# Interface mutations in a minibinder against a CYTH domain protein

Target, a CYTH domain protein from Eubacteriales: MSTHLETEFKILIEKNTYQKMLLAFQSVHGAPIVQTNEYFQDRQGILKAHYCSLRIRHLDGTYELTLKKPQGFAKLEFNQMLDADTYQKFKQKVSFPSPVLDELAKEGVHIQDLEAITTLTTTRYTFPYANGTLFLDANRYGKHQDYEVEFEVDNEAEGRLIFQDLMHTYGYSYQQNCPAKMTRALQALD

Starting minibinder, 63 residues: MTELDRKYVEMFAELAREAERDGLEITPSTFRQLFDSVTDDEDPFLEPIMHLAFEAYLAEKAQ

The target's site combined the aromatic rings of Tyr51 and Phe73, a basic cluster of Arg55, Lys68 and Lys75, a nonpolar patch at Met182 and Leu186, and a polar region around Arg160 and Asn177. The binder met it with three helices and an acidic loop between helices 2 and 3.

All structures and binding effects were computed, not measured. Each variant was built on and compared with the working design, the best sequence up to that point.

## 1. L46Y+E47T

In binder helix 3, Leu46 lay against target Tyr51 and Glu47 against target Thr183. For this binder, L46Y+E47T was predicted to hinder binding severely. The variant could not be placed reliably on the target. A bulkier ring may have crowded Tyr51, or the β-branched threonine may have unsettled the helix.

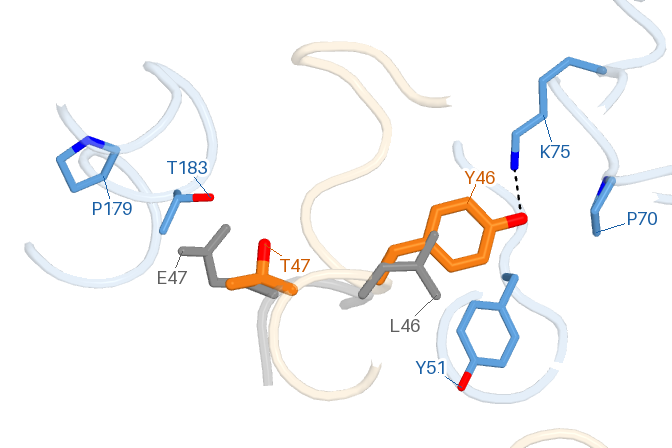
L46Y+E47T near target Tyr51 and Thr183, with old side chains gray, new ones orange and target residues blue. These views use one predicted model apiece and draw its polar contacts as dashes; the discussion ignores those that don't recur across predictions.

## 2. L15A+R32K

Binder Leu15, in helix 1, touched target Phe73, while Arg32, in helix 2, rested on target Asn177. The pair was evaluated for its effect on binding, and the prediction was strongly unfavorable. No dependable bound arrangement emerged. Alanine would cover less of the aromatic ring and lysine lacks arginine's flat guanidinium group, so either loss could have mattered.

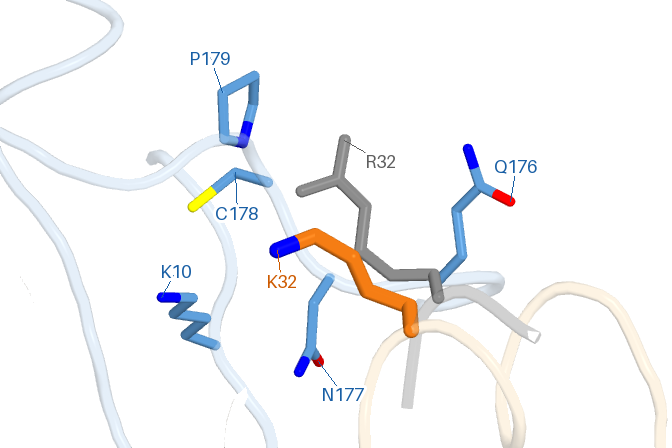
R32K beside target Gln176, Asn177 and Pro179.

## 3. L4A+F45W

Leu4 in binder helix 1 contacted target Tyr51, and Phe45 in the binder loop sat among target Gln41, Lys48, Tyr51 and Leu186. Computed scoring placed L4A+F45W above the working design, and both mutations were kept.

Ala4 only grazed Tyr51. Trp45 retained the packing except at Gln41 and hydrogen-bonded to the backbone of target Cys52. Elsewhere, binder Asp22 gained a hydrogen bond to target Thr3, and binder Glu42 lost packing on target Tyr39. The indole NH, a donor that phenylalanine lacks, offered a plausible explanation, although neither mutation was tested alone.

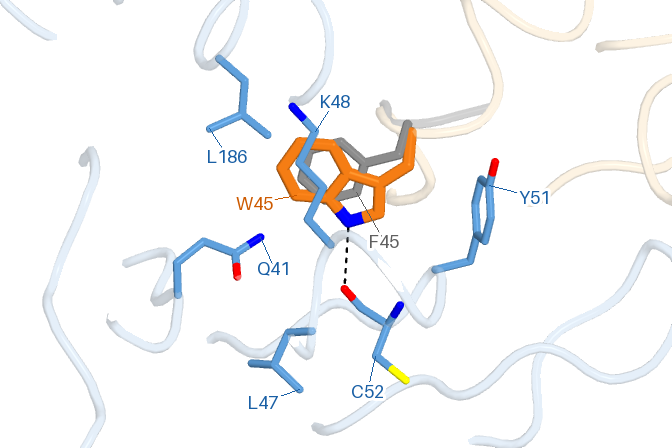
F45W among target Lys48, Tyr51, Cys52 and Leu186.

## 4. D5F

Asp5 in binder helix 1 formed a hydrogen bond with target Tyr51. From the modelling, it seemed that D5F left affinity much lower. The binder's position became uncertain. Phenylalanine cannot replace a carboxylate as a partner for the tyrosine hydroxyl, which suggested a need for a small polar residue here.

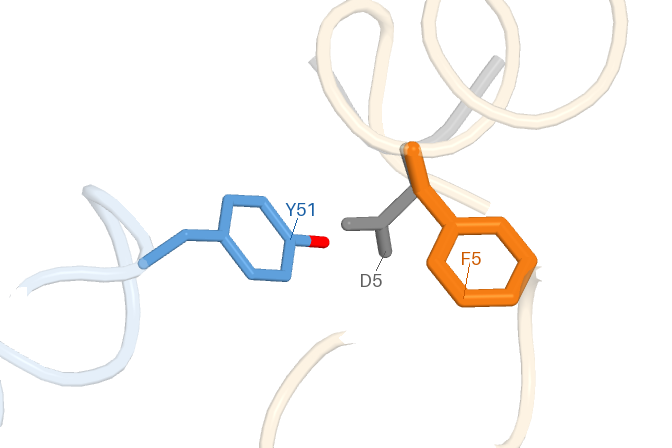
D5F next to target Tyr51.

## 5. D22S+D40E

Binder Asp22, in helix 1, hydrogen-bonded to target Thr3. Asp40, in the binder loop, lay against target Lys68 and Lys75, forming a salt bridge with the former. One would expect D22S+D40E to bind more weakly than the working design.

Ser22 made no lasting contact. Glu40 kept the salt bridge and stayed near the like-charged target Glu77, but lost the packing on the lysines. Contacts with target Thr3, Leu5 and Glu6 also fell away, and the losses apparently outweighed gains such as a salt bridge from binder Asp41 to target Lys10.

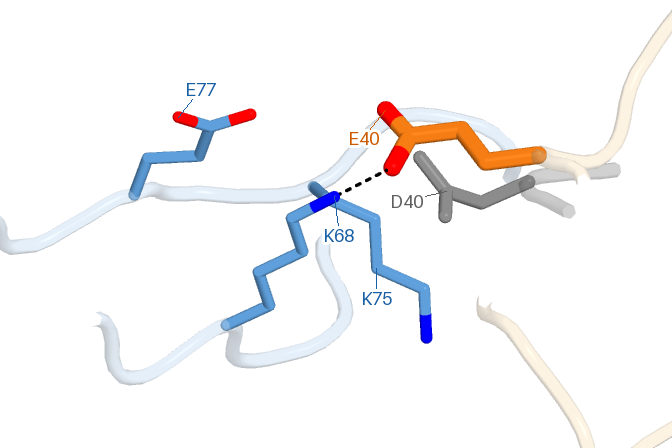
D40E with target Lys68, Lys75 and Glu77.

## 6. D41Y

Asp41 in the binder loop only brushed target Ala180 and Met182. The change was D41Y, and the predicted effect was a far looser hold on the target. No trustworthy complex resulted, and the sparse original contacts did not explain why. The loop may have had no room for a large ring.

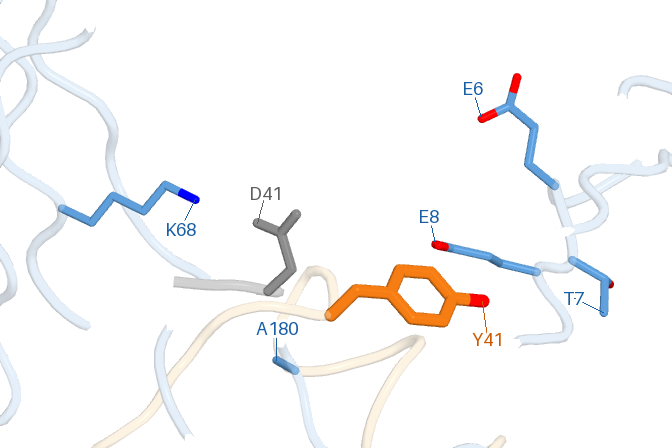
D41Y near target Glu8, Lys68 and Ala180.

## 7. M11Q

Met11 in binder helix 1 lay over target Gly72 and Phe73. M11Q was predicted to help binding and joined the working design.

Gln11 still touched Phe73, binder Tyr8 now reached that ring too, and binder Glu42 regained its packing on target Tyr39. Glutamine is similar in length to methionine but polar, which may have suited the edge of this contact while letting neighbors settle.

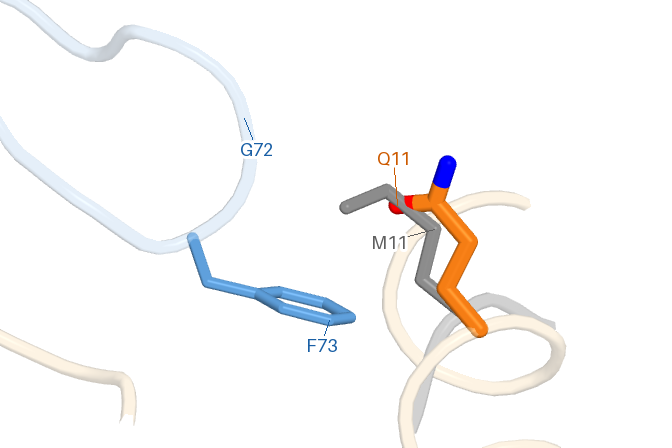
M11Q beside target Gly72 and Phe73.

## 8. E47A

Glu47 in binder helix 3 rested against target Thr183. When E47A was evaluated for its effect on binding, the computed verdict was strongly unfavorable. The variant had no well-defined position on the target. Alanine, like the threonine of variant 1, is short and uncharged, so glutamate's reach or charge probably mattered more than its modest contact implied.

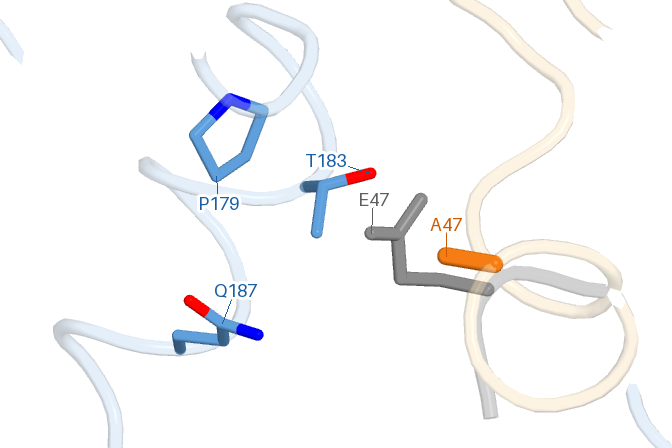
E47A near target Pro179, Thr183 and Gln187.

## 9. S29N+R32E

In binder helix 2, Ser29 hydrogen-bonded to target Arg160 and the Gln175 backbone and touched Gln176, while Arg32 lay on target Asn177. The calculation put S29N+R32E far below the working design. It gave no reliable docking. Asparagine may have been too large for serine's niche, or the charge reversal at position 32 may have been costly.

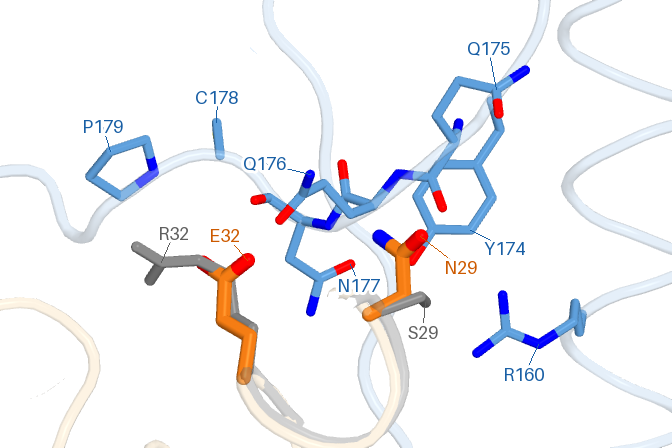
S29N+R32E laid onto the earlier design's pose, near target Arg160, Gln175, Gln176 and Asn177.

## 10. R32W+L46M

Binder Arg32 and Leu46 contacted target Asn177 and Tyr51, respectively. R32W+L46M appeared to leave predicted affinity much lower.

Both new side chains kept those partners, and Trp32 added a hydrogen bond to the Asn177 backbone. Binder Glu47 also gained hydrogen bonds, but binder Ser29 lost target Arg160 and Gln176, and binder Gln33 lost the backbone of target Glu6. A shift of helix 2 may have cost more than the new bonds returned.

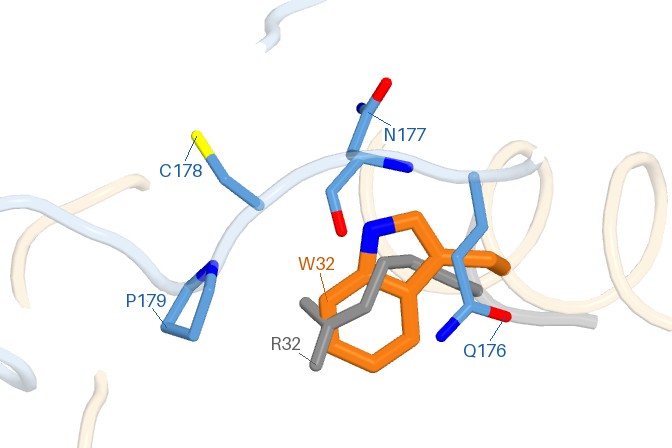
R32W beside target Gln176, Asn177 and Pro179.

## 11. Y8F+S29D+E42D

Tyr8 in binder helix 1 touched target Tyr51 and Phe73 and hydrogen-bonded to the Gly72 backbone. Binder Ser29 bonded to target Arg160 and Gln175. Glu42 in the binder loop formed salt bridges with target Arg55, Arg57 and Lys68 and also contacted Tyr39, Ser53 and Met182. Y8F+S29D+E42D was expected to bind far more weakly than the working design.

With no credible complex to inspect, the cause remained open. The missing hydroxyl at position 8, the new charge at 29 and the shorter acid at 42 were all candidates.

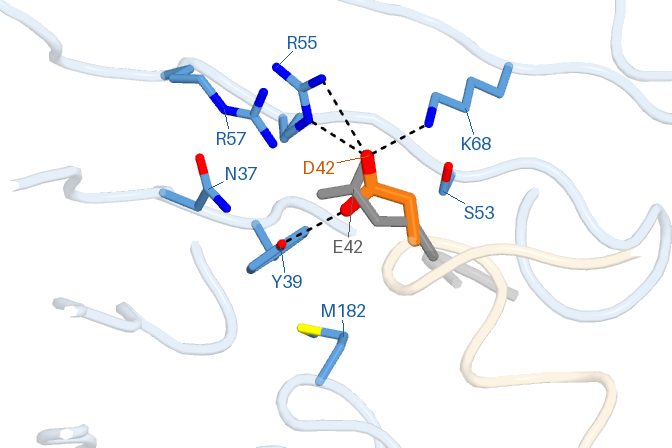
E42D among target Tyr39, Arg55, Arg57 and Lys68.

## 12. L24R+D41Q

Binder Leu24, in the loop after helix 1, leaned on target Leu5, while binder Asp41 skimmed target Lys68, Ala180 and Met182. With L24R+D41Q, the modelled hold on the target became much looser.

Arg24 formed a salt bridge with target Glu156, and Gln41 hydrogen-bonded to target Lys10. However, the Leu24 packing was gone, as were hydrogen bonds from binder Gln33 and Ser37. The new polar pairs were probably a poor exchange for a well-seated helix 2.

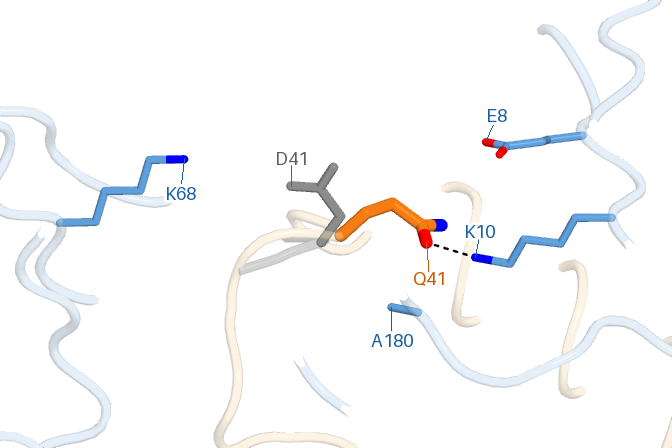
D41Q near target Glu8, Lys10 and Lys68.

## 13. E42D

Binder Glu42 reached into the target's basic cluster and also contacted Tyr39 and Met182. On its own, E42D was predicted to hinder binding.

Asp42 kept the salt bridges to target Arg55 and Lys68 and its backbone hydrogen bond to Ser53, but lost Arg57, Tyr39 and Met182. One methylene shorter, it seemingly could not span the pocket in this setting.

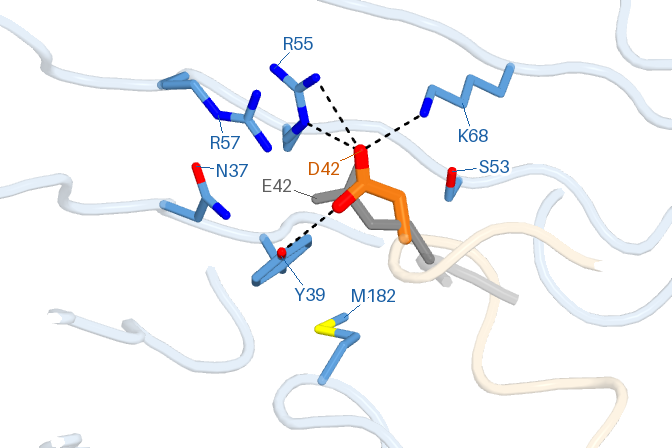
E42D with target Tyr39, Ser53, Arg55, Arg57 and Lys68.

## 14. Y8F+E42D+P44M

Binder Tyr8 contacted target Tyr51, Gly72 and Phe73. In the binder loop, Glu42 occupied the basic cluster and Pro44 lay on target Met182, Thr183 and Leu186. Y8F+E42D+P44M was assessed for binding, and the prediction was favorable. All three mutations entered the working design.

Phe8 packed against target Tyr51 and Pro70. Asp42 paired with target Arg55 and Lys68 and hydrogen-bonded to Tyr39, while Met44 spread across target Tyr39, Ser53, Met182 and Leu186. Binder Trp45 also gained target Ile117. Methionine may have filled space vacated by the shorter acid, which would explain why Asp42 fared differently here than in variants 11 and 13, but its contribution was not separated from that of Y8F.

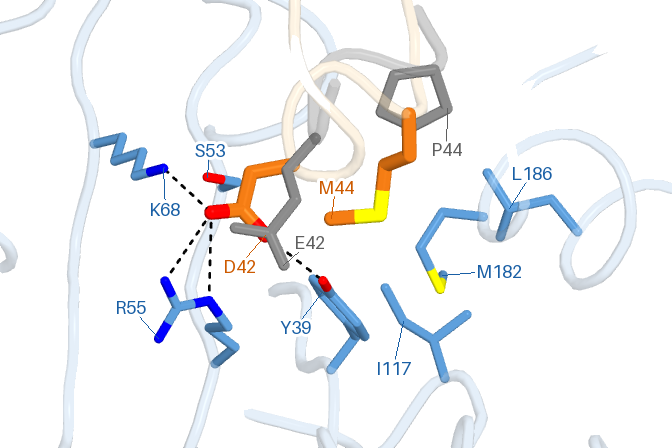
E42D+P44M among target Tyr39, Arg55, Lys68, Met182 and Leu186.

## 15. E18R+D22T+V38M

In binder helix 1, Glu18 had no persistent partner and Asp22 hydrogen-bonded to target Thr3. Val38 in helix 2 touched target Phe73. Computed scoring set E18R+D22T+V38M far below the working design.

Neither Arg18 nor Thr22 engaged the target consistently. Met38 kept Phe73 and made a backbone hydrogen bond to target Lys75, while binder Ala4 lost target Tyr51. These changes did not readily explain so large a drop.

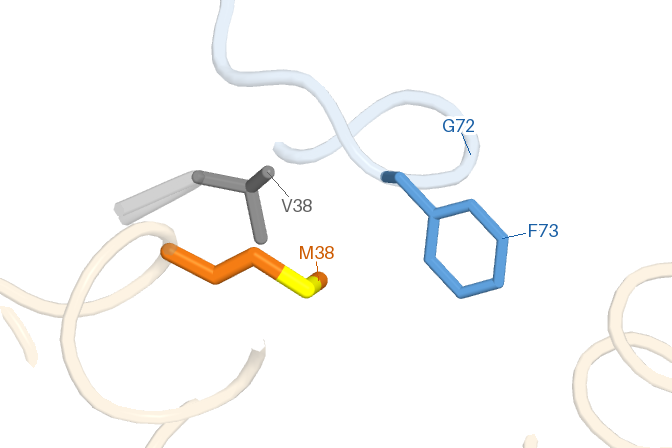
V38M beside target Gly72 and Phe73.

## 16. D22Q

Binder Asp22 hydrogen-bonded to both the backbone and side chain of target Thr3. D22Q seemed to leave predicted affinity about where it was, and the working design retained Asp22.

Gln22 found no stable partner, while binder Asp36 gained packing on target Glu8. The Thr3 bonds therefore looked dispensable, and their loss alone was unlikely to explain variants 5 and 15.

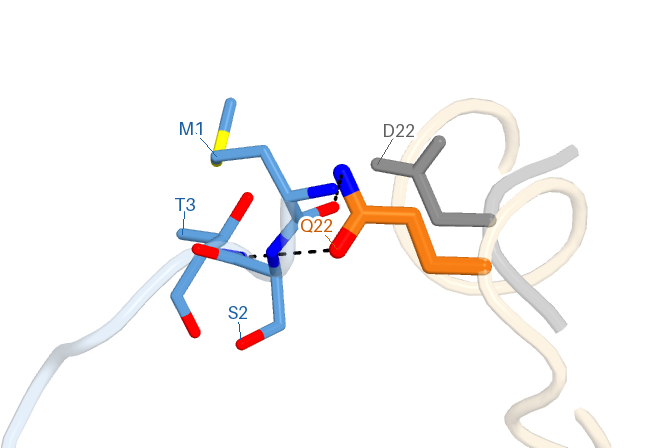
D22Q near target Met1, Ser2 and Thr3.

## 17. P28A+L34A

In binder helix 2, Pro28 made glancing contact with target Gln176, and Leu34 sat against target Leu5. One would expect P28A+L34A to bind much more weakly than the working design.

Ala28 still just reached Gln176, but Ala34 fell short of Leu5. Lost hydrophobic packing was a likely cause, though proline may also have helped shape the helix start.

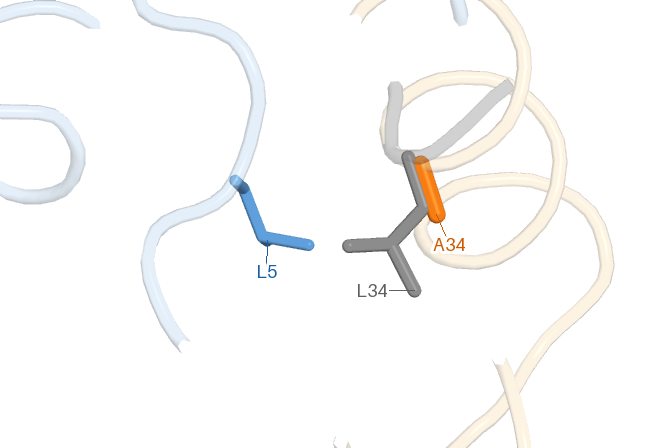
L34A next to target Leu5.

## The final design and what the target wants

The best design came from variant 14, carried L4A+Y8F+M11Q+E42D+P44M+F45W, and was predicted to bind far better than the start, with a confidently modelled interface.

Final sequence: MTEADRKFVEQFAELAREAERDGLEITPSTFRQLFDSVTDDDDMWLEPIMHLAFEAYLAEKAQ

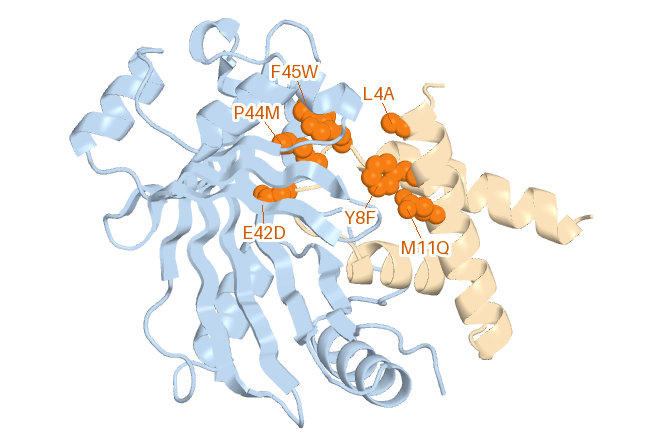
The final complex, with the target pale blue, the binder pale orange and side chains that differ from the start as orange spheres.

The predictions favored a binder loop that combined acids with large hydrophobic side chains. Binder Asp40, Asp42 and Asp43 met the target's Arg55, Lys68 and Lys75, while binder Met44 and Trp45 covered the surface around target Leu186. Aspartate at position 42 was favored only alongside Phe8 and Met44.

Both target rings were closely surrounded. Target Tyr51 lay among the binder's nonpolar Phe8, Trp45, Leu46 and Ile49, with Asp5 as its hydrogen-bond partner, and target Phe73 lay against binder Gln11, Phe12, Leu15 and Val38. The predictions also favored keeping the binder's long, acidic Glu47 and, on the evidence of combined mutations only, small polar Ser29, Arg32 and the leucines at 15, 24 and 34.

They argued against aromatic rings at binder positions 5 and 41, short neutral residues at 47, and new polar contacts gained at the expense of those along helix 2.